# Substitutions in a nanobody designed against a Zona occludens toxin domain protein

The target is a Zona occludens toxin N-terminal domain-containing protein from a Planctomycetota bacterium.

Target sequence: MTERKIKLIFGKRGSGKSYLAAHLLDQYLRYMVFDTLHEYRSGVIFDDKFLLARFWRERYQAQFRLIYRPTKPENEIAYISEMVWLCGDICFLVEEIDNYCTSHRLADSNLSNIIQRGRHKHITLIGVTQRPFGIPRILTSQAKEIYIFRTNEPRDIDYLKSLLGTEIELYLEKLQQYEFLKWEDGSEKITIAKIESGHISERSANKG

Starting nanobody, numbered sequentially: EVQLVESGGGLVQAGGSLRLSCVASGITIDDHFMAWYRQPPGNERDWVATILFDQTFYADSVKGRFTVSRDNAKNTLYLQMNSLEPEDTATYYCWDLFDNIWGQGTLVTVSS

The predicted pose of the binder on its target:
């Protein structure tokens, strides 16, 4: 039985969130990146929907690593999500995912379908955002992994405490440069981690 | 001025057939990423079929019974629905994904 996951990365600009996201993507031979921030380079890069569509049509059943850089992301998320849906067996990374998670837009209906039903198509979703408090419960309630870079925003901290427990604030205070918190569904502990030499290394928060 | 207008819906007995049409105006749909979606009463919109260039894709629930096609001369997208079941009852929508434009829908009711 194929396991499919929703993974969330919370971090401000310059935190290292895109570096972590790229590291997670490297585990997949087949992915599509909705790269609104122009931070991803490991893959074939398109910024034209017809050129992307022609390339995708020829290779949608094969292994591919695609990076799409939209000019009108609110209008374009829908057809990229449809391409992902039609593929299945794929990792889909969405930068600034909080911008597209609403029940009122038709474009958001396709992304919402991936969030709610993507496991039946063997789709792994990686959502990246700078604003965790804006992430709807439909997305966070289904997340299997959450990665959290340092933040001092009170609303973000309050949101994280309600989501992951009151101890999260103490862990956030212990983060060093380029470190992040790692939470996994089914684990009793949140760990402090960083990427060293191309892999995630973990340390225990000191309880002294 | 860009419009998609669906037609061809109606009441049909289980086992019957209908052909839905989606006429585009204000744009040419020849190379467009187009889809049919449906919304059953009281439920969310579900994907039915997609066409991109000459490639077609179908939901498992309709595969073998429904056929999507495009007539470039008439700027029209079609959905041929055969062996209709009561579970196919829904409002059917045509969607131009590239322009993110939806039609207003056409109601299909399949009676047992």
């Amino acid at each position: 039985m194929t396991e499919r996951k929703i993974k969330l990365i919370f971090g401000k600009r310059g935190s290292g969130k895109s570096y972590l996201a790229a590291h997670l993507l490297d585990q997949y031979l087949r992915y599509m990146v909705f790269d609104t921030l122009h931070e991803y380079r490991s893959g074939v890069i398109f910024d034209d929907k017809f050129l992307l569509a022609r390339f995708w049509r020829e290779r949608y059943q094969a292994q591919f690593r695609l990076i799409y850089r939209p000019t009108k992301p609110e209008n374009e998320i829908a057809y990229i999500s449809e391409m992902v849906w039609l593929c299945g067996d794929i990792c889909f990374l969405v930068e600034e995912i909080d911008n597209y998670c609403t029940s009122h837009r038709l474009a958001d209906s396709n992304l919402s379908n991936i969030i709610q039903r993507g496991r039946h198509k063997h789709i792994t979703l990686i959502g990246v955002t700078q604003r965790p408090f804006g992430i709807p419960r439909i997305l966070t309630s289904q997340a299997k992994e959450i990665y959290i870079f340092r933040t001092n925003e009170p609303r973000d901290i309050d949101y994280l405490k309600s989501l992951l427990g009151t101890e999260i604030e103490l862990y956030l205070e212990k983060l060093q440069q380029y470190e992040f918190l790692k939470w996994e569904d089914g684990s009793e502990k949140i760990t402090i981690a960083k990427i060293e030499s191309g892999h995630i290394s973990e340390r225990s928060a000191n309880k002294g | 001025e860009v419009q998609l207008v669906e037609s061809g819906g109606g009441l049909v007995q289980a086992g019957g057939s209908l052909r839905l049409s989606c006429v585009a105006s204000g744009i040419t749909i020849d190379d467009h990423f187009m889809a049919w979606y449906r919304q059953p009463p009281g439920n969310e919109r579900d994907w039915v079929a997609t066409i991109l260039f000459d490639q077609t894709f179908y939901a498992d629930s309709v595969k073998g019974r429904f056929t999507v096609s495009r007539d470039n001369a008439k700027n029209t997208l079609y959905l041929q629905m055969n062996s209709l079941e009561p579970e196919d009852t829904a409002t059917y929508y045509c969607w131009d994904l590239f322009d993110n434009i939806w039609g207003q829908g056409t109601l299909v009711t399949v009676s047992s």

All structures and outcomes here are computed rather than measured, and real binding may differ.

## CDR3 and the neighbouring loops

Step 1. If you change aspartate 54 to glycine and tryptophan 95 to asparagine in the starting binder, predicted binding drops sharply. Asp54 forms a salt bridge with the target's Arg57, and Trp95 rests against its Ala78 and Asn110. The variant has no reliable placement, and either the lost charge or the lost ring could be responsible.

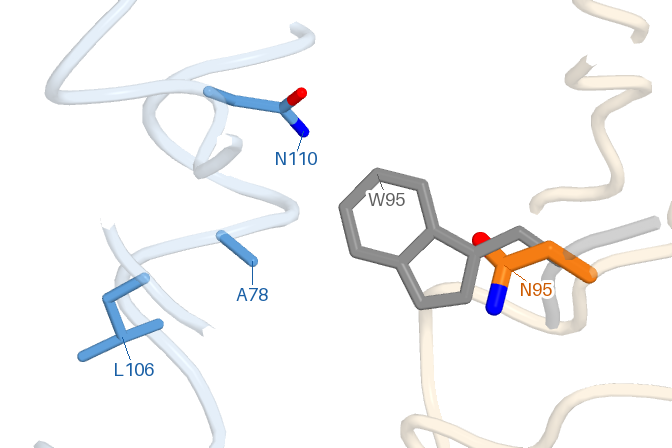
Tryptophan 95 to asparagine near target Ala78, Leu106 and Asn110, with the old side chain gray, the new one orange and target residues blue. Here and below, any dashes link polar atoms that lie close in one sampled model; the text follows the consensus of the predictions, so the two can differ.

Step 2. Engagement of the target by the aspartate 31 to valine, leucine 97 to tyrosine variant is expected to wane greatly. Asp31 only grazes the target's Phe50 and Arg54, while Leu97 lies against its Tyr79 and Glu82. No dependable complex emerges. Tyrosine may crowd that spot, though the substitutions cannot be judged separately.

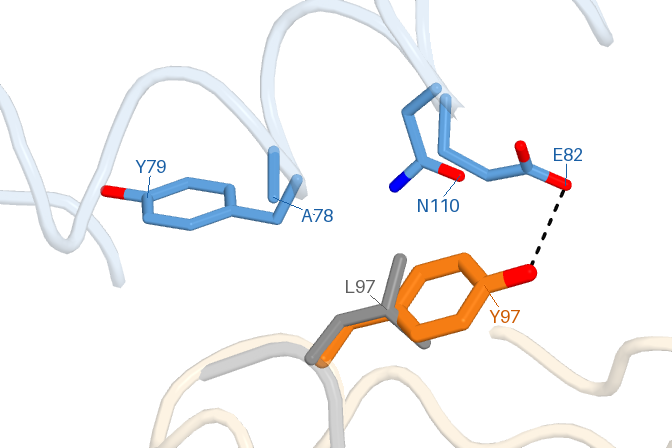
Leucine 97 to tyrosine beside target Ala78, Tyr79, Glu82 and Asn110.

Step 3. Leucine 97 to asparagine, alone, makes modelled binding much weaker. The binder's position becomes uncertain. An amide enclosed near the target's Tyr79 and Glu82 may give up water without finding suitable hydrogen bonds.

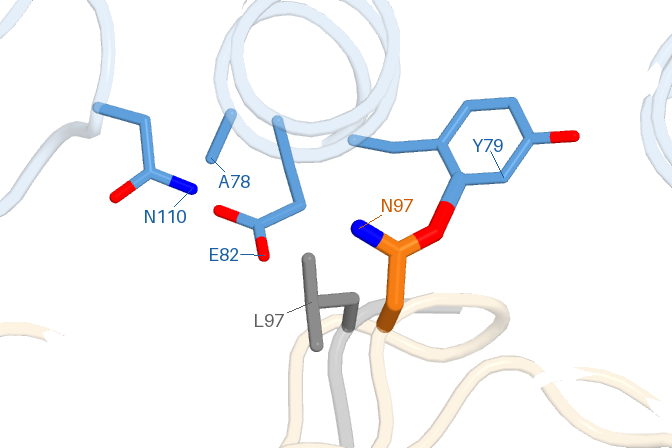
Leucine 97 to asparagine among target Ala78, Tyr79, Glu82 and Asn110.

Step 4. Where leucine 52 to lysine and phenylalanine 57 to serine are made, predicted affinity falls steeply. In CDR2, Leu52 meets the target's Ala53 and Trp56, and Phe57 covers its Trp56, Tyr60 and Leu86. The variant finds no convincing fit, plausibly because charged and polar groups suit this hydrophobic patch poorly.

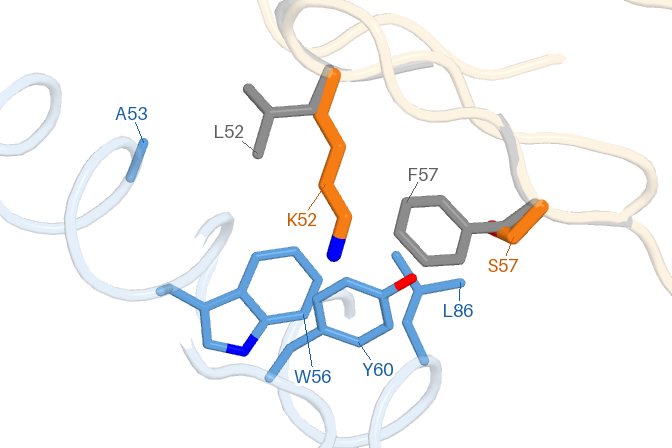
Leucine 52 to lysine and phenylalanine 57 to serine, overlaid on the earlier pose with target Ala53, Trp56, Tyr60 and Leu86.

Step 5. With asparagine 100 to glutamine, the modelled binder appears to hold the target far less tightly. Both amides merely brush the target's Asn75 and Ala78, and glutamine loses a faint touch on its Glu74. Elsewhere, Asp31 gains the target's Phe50, but framework Glu44 and Asp46 lose their salt bridges to its Arg117, and Trp47 leaves its Trp85. These losses may matter, but the local contacts do not explain them.

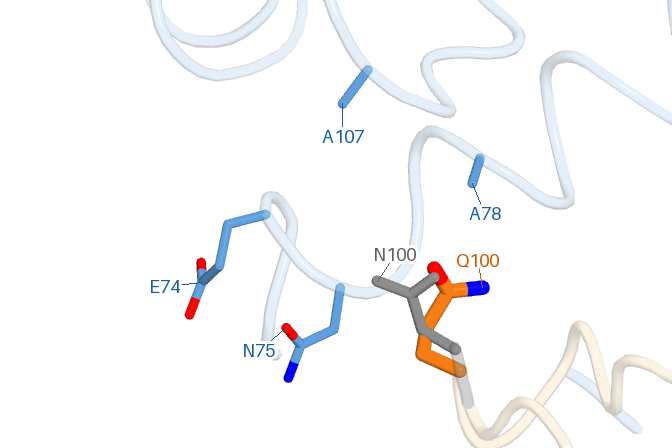
Asparagine 100 to glutamine near target Glu74, Asn75, Ala78 and Ala107.

Step 6. If you change only phenylalanine 57 to asparagine, predicted binding goes far down. Without the ring against the target's Trp56, Tyr60 and Leu86, no trustworthy arrangement remains. This isolates position 57 and suggests that it needs a broad nonpolar surface. The starting design is still the current lead.

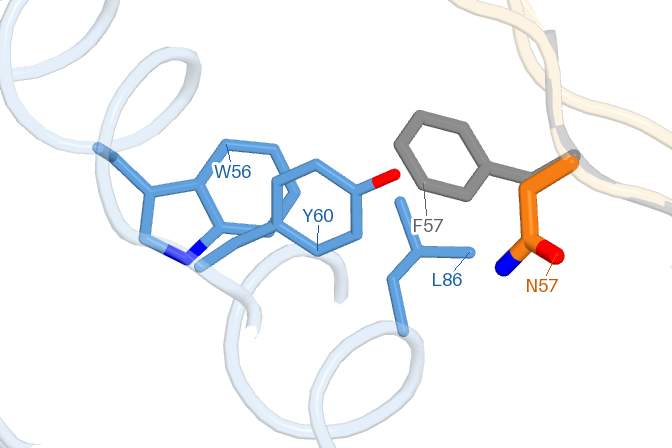
Phenylalanine 57 to asparagine, overlaid on the earlier pose with target Trp56, Tyr60 and Leu86.

Step 7. Engagement of the target by the threonine 28 to aspartate, phenylalanine 98 to tryptophan variant is predicted to intensify. Neither residue at 28 makes lasting contact. Trp98 keeps Phe98's packing with the target's Lys49, Phe50, Ala53 and Tyr79 and reaches its Met83, although the backbone hydrogen bond to Lys49 goes. Glu44's salt bridge and some CDR2 packing also lapse. The larger ring may fill this site better, but its contribution is not isolated. Both substitutions enter the current lead.

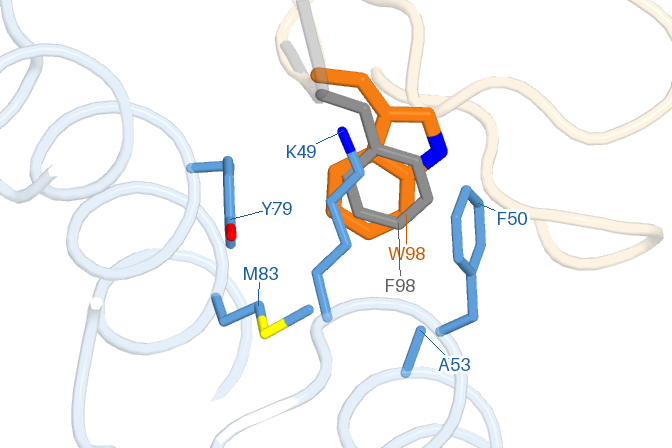
Phenylalanine 98 to tryptophan among target Lys49, Phe50, Ala53, Tyr79 and Met83.

Step 8. Glutamine 55 to methionine with tryptophan 98 to phenylalanine makes computed binding little different. Met55 trades a hydrogen bond to the backbone of the target's Arg57 for added packing on its Trp56 and Tyr60, while Phe98 gives up its Ala53 and Met83. Elsewhere, CDR1 and CDR2 gain packing and framework contacts loosen. The effects may cancel or each be small, and neither substitution is kept.

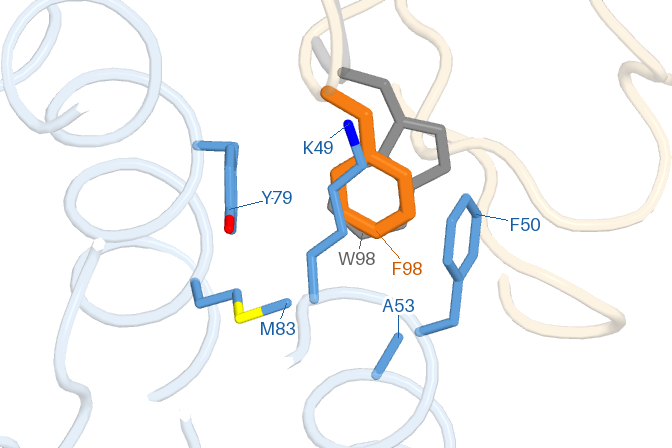
Tryptophan 98 to phenylalanine among target Lys49, Phe50, Ala53, Tyr79 and Met83.

## The hydrophobic residues of CDR1 and CDR2

Step 9. Where phenylalanine 53 to tyrosine and phenylalanine 57 to leucine are made, expected affinity slips a long way. Phe53 normally leans on the target's Ala53 and Arg57, but this variant cannot be placed with confidence. Leucine may cover the target's Trp56 and Tyr60 less well than a flat ring does, or the added hydroxyl at 53 may interfere.

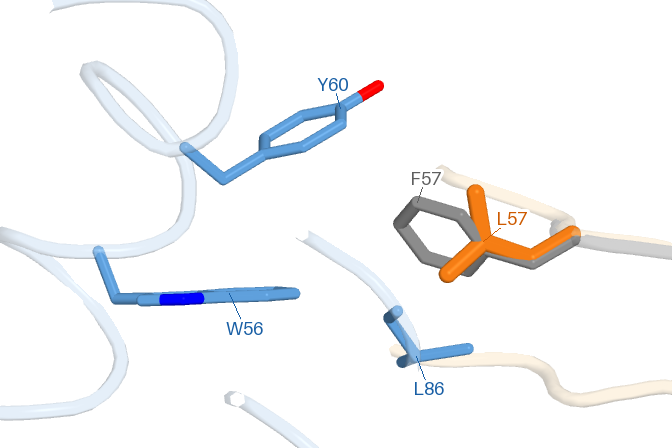
Phenylalanine 57 to leucine, overlaid on the earlier pose with target Trp56, Tyr60 and Leu86.

Step 10. With phenylalanine 33 to valine and leucine 52 to methionine, the modelled binder appears to bind much less tightly. Phe33 spans the target's Tyr79, Glu82, Met83 and Leu86, and Leu52 touches its Trp56. No reliable complex forms. Valine is probably too short to span that surface, though methionine may share the blame.

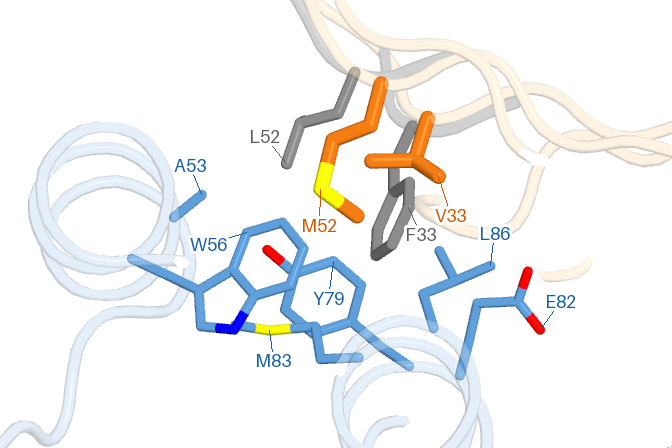
Phenylalanine 33 to valine and leucine 52 to methionine, with target Ala53, Trp56, Tyr79, Glu82, Met83 and Leu86.

Step 11. If you change phenylalanine 33 to arginine and phenylalanine 57 to proline, predicted binding plunges. Both rings flanking the target's Leu86 are gone, and the binder has no settled position. Arginine would bring charge into largely nonpolar surroundings, despite the target's nearby Glu82, and proline could distort the backbone.

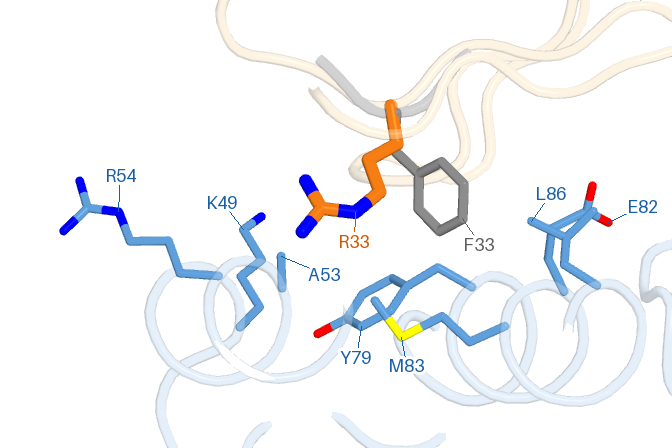
Phenylalanine 33 to arginine, overlaid on the earlier pose near target Tyr79, Glu82, Met83 and Leu86.

## The surface around target Glu82

Step 12. Engagement of the target by the leucine 97 to glycine variant is computed to increase. Leucine's packing against the target's Tyr79 and Glu82 shrinks to a light touch on Tyr79. The binder's Trp95 takes over both residues, and Glu44 regains its salt bridge to the target's Arg117. Removing the side chain seems to make room for the tryptophan, which asparagine and tyrosine presumably would not. Gly97 joins the current lead.

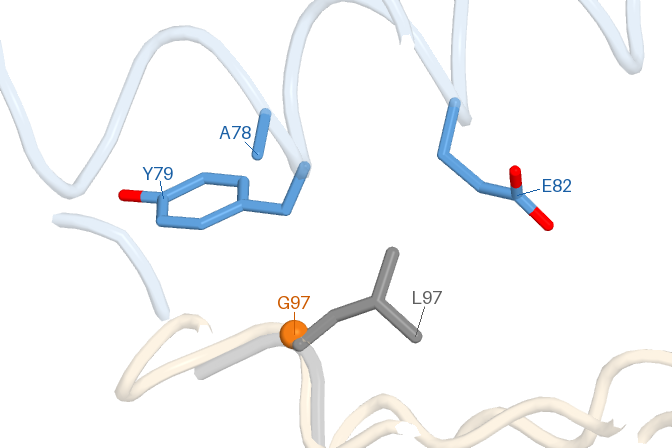
Leucine 97 to glycine beside target Ala78, Tyr79 and Glu82.

Step 13. Threonine 50 to lysine makes predicted binding far weaker. Thr50 hydrogen-bonds to the target's Glu82 and nestles against its Leu86. Lysine could in principle pair with glutamate, yet no credible fit appears. It is probably too long for a space suited to a short hydroxyl side chain.

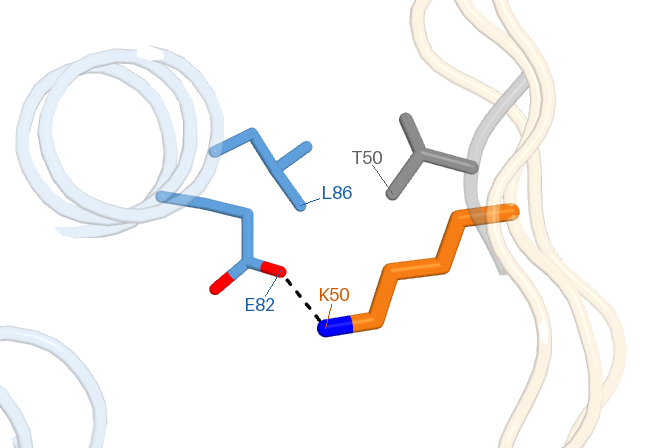
Threonine 50 to lysine beside target Glu82 and Leu86.

## The aromatic contacts and the CDR1 loop

Step 14. Where leucine 52 to lysine and phenylalanine 57 to isoleucine are made, modelled affinity drops heavily. The original pair shares the target's Trp56, and the variant docks unreliably. Keeping position 57 hydrophobic is not enough here, whether because of the lysine's charge or isoleucine's branched shape.

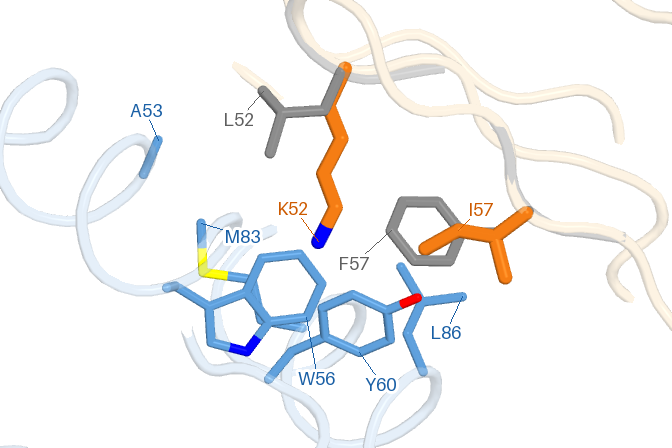
Leucine 52 to lysine and phenylalanine 57 to isoleucine, overlaid on the earlier pose near target Ala53, Trp56, Tyr60 and Leu86.

Step 15. With phenylalanine 33 to methionine and tryptophan 95 to leucine, the binder is expected to bind far less tightly. In the current lead, both rings meet the target's Tyr79 and Glu82. Their replacements yield no dependable pose, suggesting that greasiness alone cannot replace aromatic shape at one or both positions.

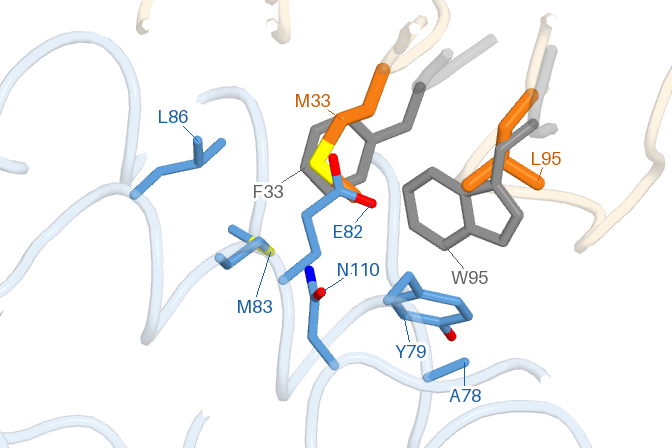
Phenylalanine 33 to methionine and tryptophan 95 to leucine, with target Ala78, Tyr79, Glu82, Met83, Leu86 and Asn110.

Step 16. If you change leucine 52 to alanine and phenylalanine 57 to leucine, predicted binding falls greatly. The binder's placement is again uncertain. Both side chains shrink, which probably leaves the target's Trp56 and its neighbours poorly covered.

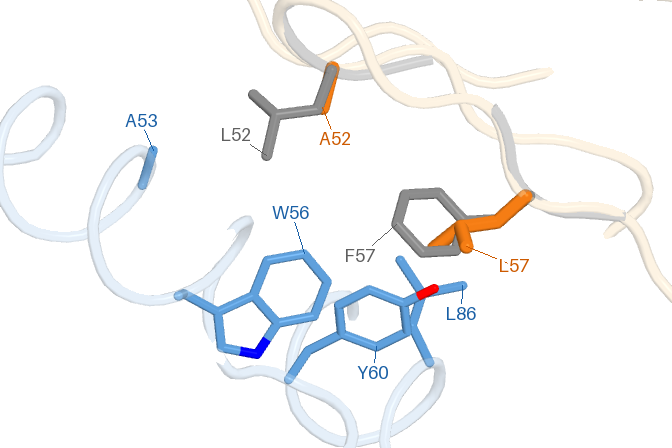
Leucine 52 to alanine and phenylalanine 57 to leucine, overlaid on the earlier pose with target Ala53, Trp56, Tyr60 and Leu86.

Step 17. Engagement of the target by the isoleucine 29 to leucine, histidine 32 to serine variant is predicted to strengthen. Neither position touches the target consistently, before or after. Asp31 gains packing against the target's Phe50, and Phe33 lets go of its Leu86. A shift in CDR1 is possible, but the contacts do not clearly explain the gain. Both substitutions are kept.

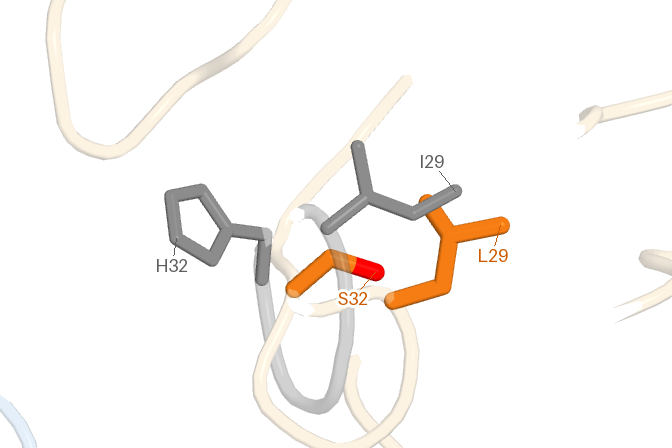
Isoleucine 29 to leucine and histidine 32 to serine, with no target residue close enough to draw.

## What the predictions favor

The best design carries Asp28, Leu29, Ser32, Gly97 and Trp98. It has a confidently modelled interface and is predicted to bind far better than the start.

Final sequence: EVQLVESGGGLVQAGGSLRLSCVASGIDLDDSFMAWYRQPPGNERDWVATILFDQTFYADSVKGRFTVSRDNAKNTLYLQMNSLEPEDTATYYCWDGWDNIWGQGTLVTVSS

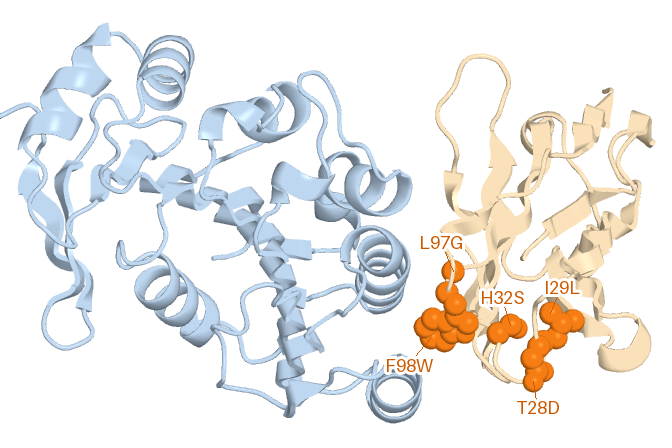
The final complex, with the target pale blue, the binder pale orange and side chains that differ from the start as orange spheres.

The predictions favor aromatic rings against this mostly helical target surface. The clearest case is the binder's Phe57, over the target's Trp56, Tyr60 and Leu86. Paired substitutions also support keeping Phe33 and Trp95 around the target's Tyr79 and Glu82, and Leu52 beside its Trp56. Position 98 accepts tryptophan or phenylalanine near the target's Lys49 and Phe50, while 97 does best with no side chain.

Polar contacts complete the modelled interface. The binder's Tyr37, Trp47 and short Thr50 hydrogen-bond to the target's Glu82, and its Asp46 and Asp54 pair with the target's Arg117 and Arg57, respectively, though only Thr50 is tested alone.

The predictions argue against lysine at binder position 50, asparagine at 57 or 97, and glutamine at 100. Less directly, they discourage charge at 33 or 52 and exchanging the rings at 33, 57 and 95 for nonaromatic side chains, even hydrophobic ones.